The target was hydroxyacylglutathione hydrolase from Neisseria meningitidis serogroup A / serotype 4A.

Target sequence: MKITPVKALTDNYIWMIQHGNHAVCVDPSEPSPVLEFLVRNRLMLAQTWVTHPHPDHEGGAAALWRGYMESPVYGESDIEAATHTVTAGTQFTFGDGQVTVWATPGHTDRHTSYLLETSDGIHVFCGDTLFSAGCGRVFTGTIEQLYDSFQRFNRLPENTLFYPAHEYTAANLRFAAHIEPDNADIQTALKAAERTPTLPVTLAHERRVNPFLRTEIPAVRQRAEALVGKTLNSGLEVFAALRELKNAYC

Starting minibinder: SSSLSANGKKLGAGSTEEQKKEEKQQLNTLLSRYLTPLRRATKKGDKAEAKKDADIVNVILEMLEEVD

A model of the two together, with the target as the first chain:
Amino acid sequence: MKITPVKALTDNYIWMIQHGNHAVCVDPSEPSPVLEFLVRNRLMLAQTWVTHPHPDHEGGAAALWRGYMESPVYGESDIEAATHTVTAGTQFTFGDGQVTVWATPGHTDRHTSYLLETSDGIHVFCGDTLFSAGCGRVFTGTIEQLYDSFQRFNRLPENTLFYPAHEYTAANLRFAAHIEPDNADIQTALKAAERTPTLPVTLAHERRVNPFLRTEIPAVRQRAEALVGKTLNSGLEVFAALRELKNAYC
Amino acid sequence: SSSLSANGKKLGAGSTEEQKKEEKQQLNTLLSRYLTPLRRATKKGDKAEAKKDADIVNVILEMLEEVD
């Protein structure tokens, strides 16, 4: 099974998952890059997975389906283009891989992640919930939901691979370095991020560089407290403070 | 966009005659599937949807030229 990032719009990745002559596209921002990839690689579209209803994730799904009407479009109840509604715990297959849908709200209230389990391990298509060295902004969900979604991800095996929908790594690492200026892993990752794509990333890597997975580290909490000017009494409060600091960070 | 290959690979180059025939057949099948909704969206005055279908049709036509 081969997984390839296809660039769309300014910084989106449409993740293409190949098995034999069939492919899945994840969060198709627009239809043309997917169709071109399929034809040039002699692939048939087998499935489309949509994490949330923002235009840069759902925008190509309906048009792609018109060319490949036997292919299901999977999405939660808020995905207009979905032909097959999924919810938390829904399971299906692609190739020899088992797919499990997780509710991972926060960025949006019905955001889903698709967990593809193969012989090599777990592959998480997390949309806009988790980015390398960052997390999504809160729109129709809540910060509590986003924190809980991150805690759930953090219980996965450390070799789990994450496939975020945007190339935000370099910008996120600059904020991470602002929070942890003495973290050598962040400095190493900053240098590596001069080249793209920077994705996928392991959970092990994210535990070393992502401040939103490091809310229990005393140095991170103390830094966040100093920057917001108040005591923070839980991982959730640290997480929320970091999101607010990131929103204001230039 | 229409000028870029995801693999940097031009259609038809290095392909057997049988592979070129399959590529053309796939493209012609896709073309027919998108021309019908393009015509309908245009007739209805749905400019946003017509543009999506027209962009797809243009990409298909460009790839057909590459195979030849």
């Amino acid at each position: 099974m081969k997984i390839t990032p296809v660039k769309a719009l300014t910084d989106n990745y449409i993740w293409m998952i190949q098995h034999g002559n069939h492919a899945v596209c994840v969060d198709p921002s627009e239809p043309s890059p997917v169709l071109e990839f399929l034809v040039r690689n002699r692939l048939m579209l087998a499935q489309t997975w949509v994490t949330h209803p923002h235009p840069d994730h759902e925008g190509g799904a309906a048009a792609l389906w018109r060319g490949y009407m036997e292919s299901p479009v999977y999405g939660e109840s808020d995905i207009e283009a979905a032909t097959h509604t999924v919810t938390a715990g829904t399971q299906f297959t692609f190739g020899d891989g088992q797919v499990t849908v997780w509710a991972t709200p926060g960025h949006t209230d019905r955001h889903t992640s698709y967990l593809l389990e193969t012989s090599d391990g777990i592959h998480v298509f997390c949309g806009d919930t988790l980015f390398s060295a960052g997390c999504g902004r809160v729109f129709t969900g809540t910060i509590e939901q986003l924190y809980d979604s991150f805690q759930r991800f953090n219980r996965l095996p450390e070799n789990t691979l994450f496939y975020p929908a945007h190339e935000y790594t370099a910008a996120n690492l600059r904020f991470a370095a602002h929070i942890e200026p003495d973290n050598a892993d962040i400095q190493t990752a900053l240098k590596a991020a001069e080249r793209t794509p920077t994705l996928p990333v392991t959970l092990a890597h994210e535990r070393r560089v992502n401040p939103f997975l490091r809310t229990e580290i005393p140095a991170v909490r103390q830094r966040a407290e100093a920057l917001v000017g108040k005591t923070l009494n839980s991982g959730l409060e640290v997480f929320a403070a970091l999101r607010e600091l990131k929103n204001a960070y230039c | 966009s229409s000028s870029l290959s995801a693999n940097g690979k031009k259609l038809g180059a290095g392909s057997t005659e049988e592979q070129k025939k399959e590529e053309k057949q796939q493209l012609n099948t896709l073309l027919s599937r998108y021309l019908t909704p393009l015509r309908r969206a245009t007739k209805k005055g749905d400019k946003a949807e017509a543009k999506k279908d027209a962009d797809i049709v243009n990409v298909i036509l460009e790839m057909l030229e590459e195979v030849d």

All structures and binding outcomes here came from computer predictions of each variant's interface, and none was measured.

In round 1, as a result of S15→L + E23→T + M63→L, predicted affinity increased. Loop residue S15 had hydrogen-bonded to target R42, and E23 in helix 1 had formed a salt bridge with it. Their replacements only grazed that arginine, and binder E22 took over the bridge. In helix 2, M63 had rested against target E36, V39 and R40, whereas leucine concentrated on V39, a natural hydrophobic partner. No single change could be credited, and all three entered the baseline.

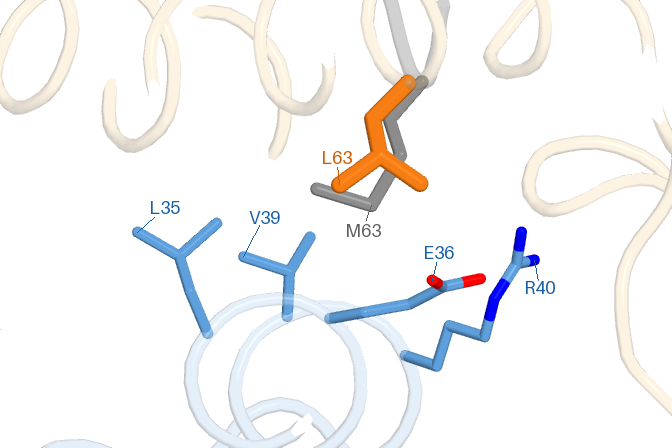
M63→L, with the old side chain in gray, the new one in orange, and target L35, E36, V39 and R40 in blue. In every panel, a dashed line is a polar contact in that particular model; only those that persist from model to model count as bonds in the text.

Round 2 made one change, E66→Q, and predicted binding stayed about level. This helix 2 residue traded its salt bridge to target R40 for a hydrogen bond, suggesting that a neutral polar partner was enough there. The baseline kept E66.

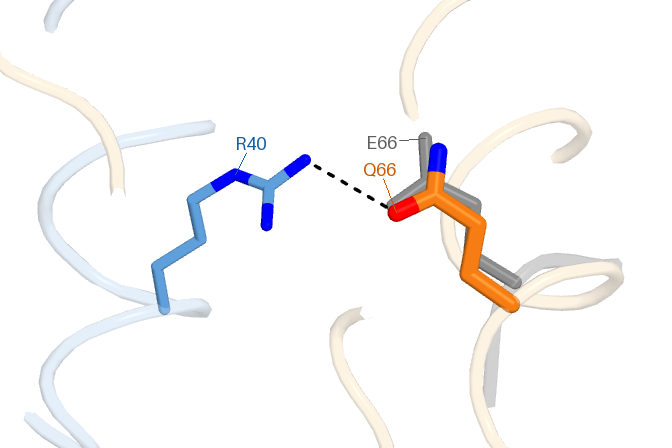
E66→Q beside target R40.

In round 3, K52→E made for a better predicted binder. The lysine, in helix 2, had hydrogen-bonded to the backbone of target G59. Glutamate instead lay against target A63 and formed a salt bridge with target R66, which binder E49 and D53 also engaged. Replacing a positive charge with a negative one near that arginine probably explained the gain, though a bridge also appeared between binder R33 and target E70. The change was carried forward.

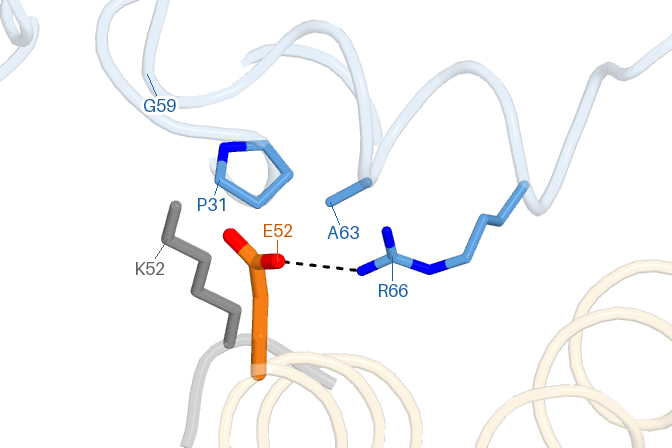
K52→E with target P31, G59, A63 and R66.

For round 4, Q26→V + I60→V + E62→Q, the computed effect was essentially null. In helix 1, Q26 had touched target V39 and hydrogen-bonded to the backbone of target L43, and valine did neither. In helix 2, V60 still reached target L35, while position 62 had no stable partner either way. New bonds from binder Q19, E22 and T23 to target R42 may have compensated. The baseline stood.

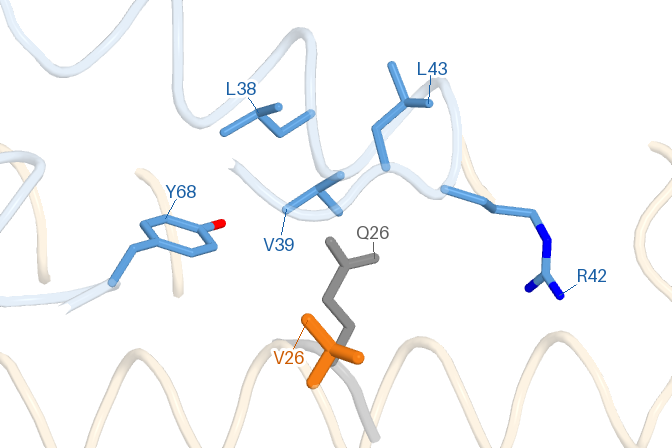
Q26→V with target L38, V39, R42, L43 and Y68.

Carrying K10→P + K44→R + I60→V in round 5, the binder was predicted to attach about as firmly as the baseline, which was retained. Loop position 10 only brushed target R40 with either side chain, and position 44 in helix 1 made no lasting contact. Binder positions 60 and 30 lost touch with target L35, but binder Y34 picked it up, perhaps offsetting the loss.

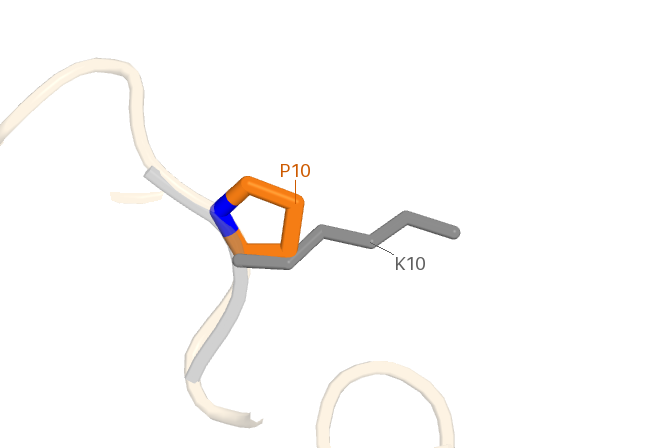
K10→P, with no target residue near enough to draw.

With Q26→R + D53→S in round 6, the modelled binder engaged the target much as before, so neither change was kept. Arginine preserved the hydrogen bond to the target's L43 backbone and leaned on M44 instead of V39. The short, neutral serine gave up the salt bridge to target R66, and binder E49 lost its bridge too. Binder E52 may have supplied enough negative charge there.

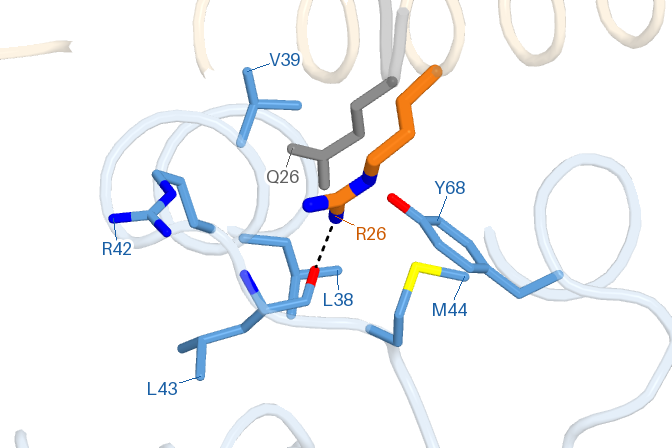
Q26→R with target L38, V39, R42, L43, M44 and Y68.

As a result of S5→N + Q26→A in round 7, predicted affinity decreased, and the pair was dropped. Loop residue N5 skimmed target R40, where serine had made no stable contact. Alanine lost glutamine's hold on target V39 and L43. Binder L30 and I60 also came away from target L35, and binder Y34 from target A63. Valine had shed the same position 26 contacts in round 4 without a net penalty, so this wider loosening may have mattered.

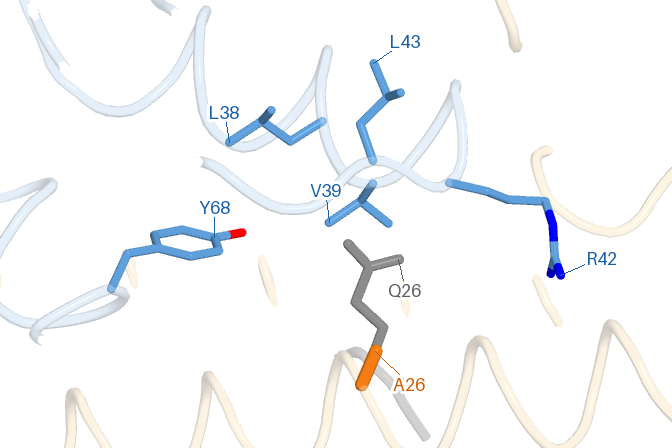
Q26→A with target L38, V39, R42, L43 and Y68.

Round 8 introduced K10→P + T42→I + K47→E, and the predicted outcome was no real change. Position 10 stayed at the fringe of target R40, while helix positions 42 and 47 had no consistent target partner before or after. The baseline remained in place.

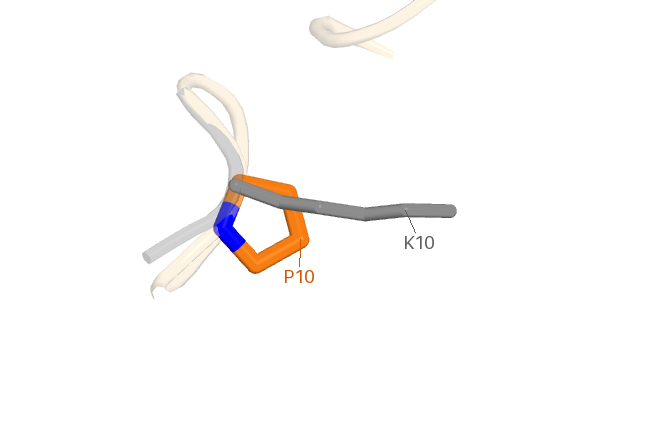
K10→P, with no target residue within drawing range.

In round 9, K10→P + P37→A made for a stronger binder in the prediction, and both joined the baseline. P10 again only grazed target R40. P37 had sat against target R66, and alanine made less contact, so the local packing did not explain the gain. Elsewhere, binder E22 regained target R42 and binder Y34 regained target L35. Removing a proline from helix 1 plausibly relieved backbone strain, but P37→A was never tested alone.

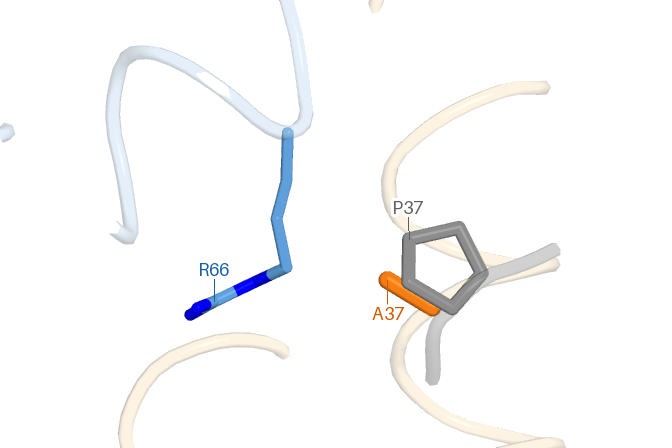
P37→A beside target R66.

The computed effect of L4→I + Q26→Y + R33→H in round 10 was neutral. Loop position 4 exchanged a backbone hydrogen bond to target R40 for contact with target P5, V6 and P197. Tyrosine kept glutamine's contacts, spread across target L43, M44 and Y68, and hydrogen-bonded to Y68. In helix 1, histidine kept R33's bond to the target's G67 backbone but lost the packing there and the bridge to target E70. Gains and losses may have cancelled, and nothing was adopted.

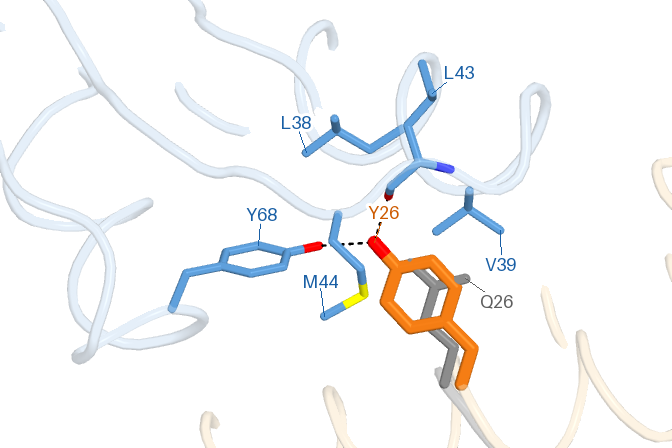
Q26→Y with target L38, V39, L43, M44 and Y68.

Carrying L4→R in round 11, the binder was expected to hold on with about equal firmness. The backbone hydrogen bond to target R40 dwindled to a glancing contact, and binder E22 lost its bridge to target R42. Neither interaction seemed essential, and L4 stayed.

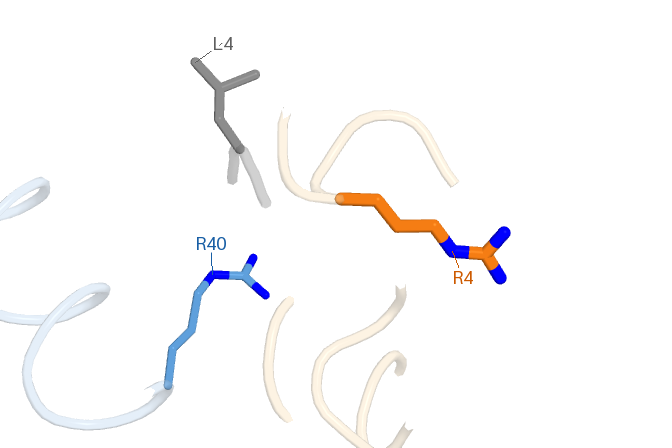
L4→R near target R40, with the old binder laid onto the new pose.

With A6→E + Q26→V + I60→V in round 12, predicted binding was much as before, leaving the baseline intact. Loop residue A6 had no regular partner, and glutamate put a negative charge near target E36, a potential repulsion. V26 touched target M44 in place of V39 and L43, and V60 kept target L35. As in round 4, binder Q19 and T23 gained hydrogen bonds to target R42, possibly making up the difference.

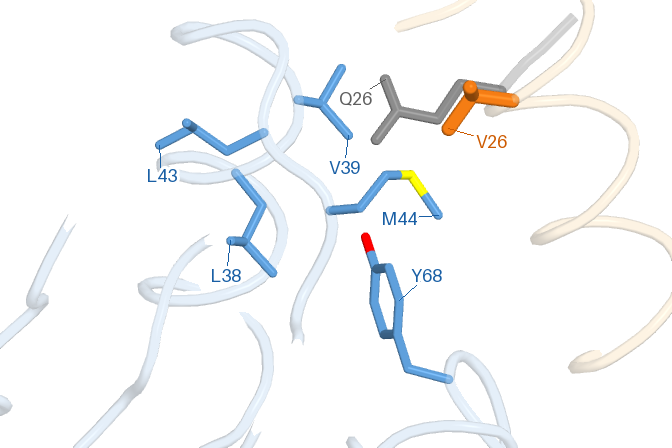
Q26→V with target L38, V39, L43, M44 and Y68.

After L4→Y in round 13, predicted affinity held, as did the baseline. Tyrosine kept the hydrogen bond to target R40, which ran through the binder's backbone and so did not require leucine. Binder E22 and R33 lost their salt bridges at no evident cost.

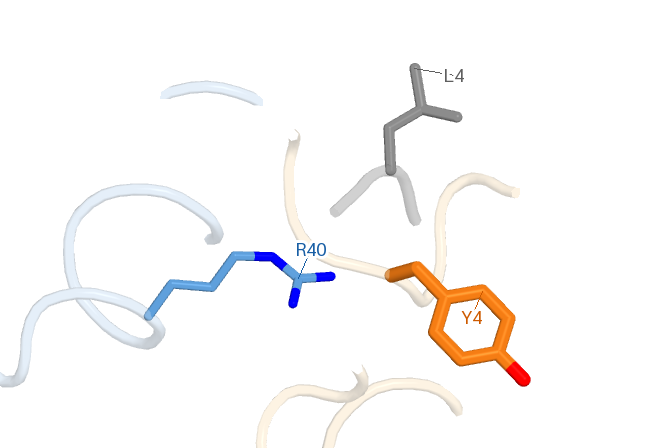
L4→Y near target R40, with the old binder overlaid on the new pose.

Round 14 brought K9→E + D53→N, and the modelled outcome was little different, so neither was retained. Loop position 9 remained marginal to target R40 despite the charge reversal. Asparagine replaced D53's salt bridge to target R66 with a hydrogen bond, and binder E49 lost its bridge. As in round 6, E52 was still present and may have sufficed.

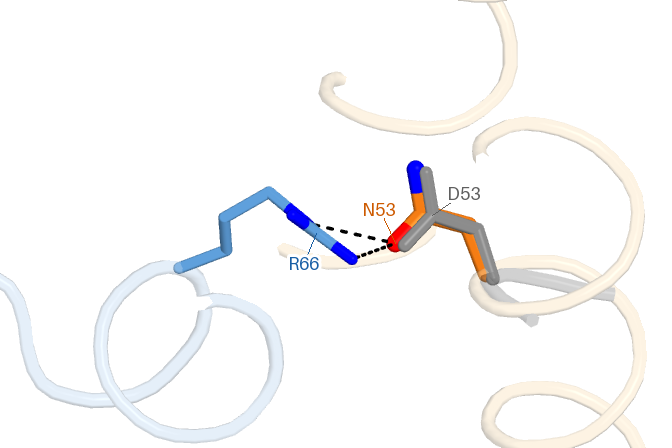
D53→N beside target R66.

In round 15, L11→A + Q26→R made for an essentially unchanged predicted binder, and the baseline stood. Shortening loop residue L11 removed most of its contact with target V39 and R40, while R26 lay against target M44 instead of V39 and L43. New hydrogen bonds from binder S1, S2 and A6 to target E30, E36 and R40, respectively, may have balanced those losses.

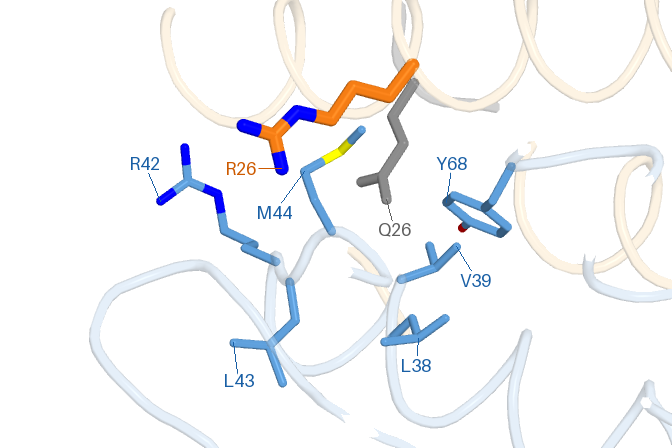
Q26→R among target L38, V39, R42, L43, M44 and Y68.

The best design overall came from round 9 and carried K10→P + S15→L + E23→T + P37→A + K52→E + M63→L. It ranked far above the start in predicted binding, with a confidently modelled interface.

Final sequence: SSSLSANGKPLGAGLTEEQKKETKQQLNTLLSRYLTALRRATKKGDKAEAKEDADIVNVILELLEEVD

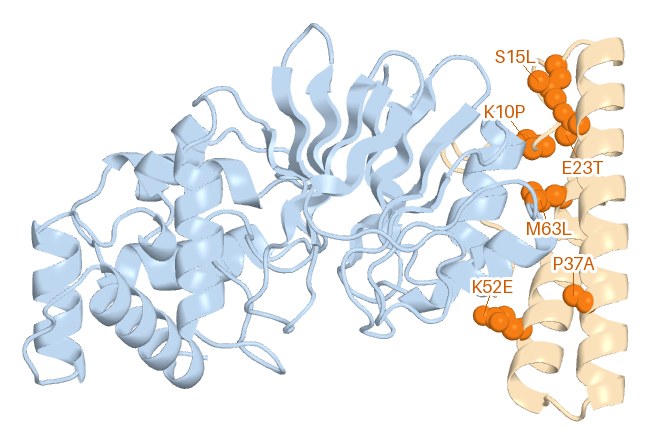
The whole final complex, with the target in pale blue, the binder in pale orange, and side chains that differ from the start as orange spheres.

For this target, the predictions favored hydrophobic binder residues, namely L27, L30, I56, I60 and L63, over the target's P31, L35 and V39. Binder Q26, R33 and Y34 added hydrogen bonds to the target backbone at L43, A63 and G67. Acidic side chains faced the target's arginines: E22 at R42, E66 at R40, and E49, E52 and D53 at R66. Glutamate at binder position 52 had the clearest support, while neutral polar residues were tolerated at 53 and 66, as were varied side chains at 4 and 26.

The predictions argued against lysine at binder position 52. More tentatively, since each was altered only alongside another residue, they also argued against proline at 37 and alanine at 26.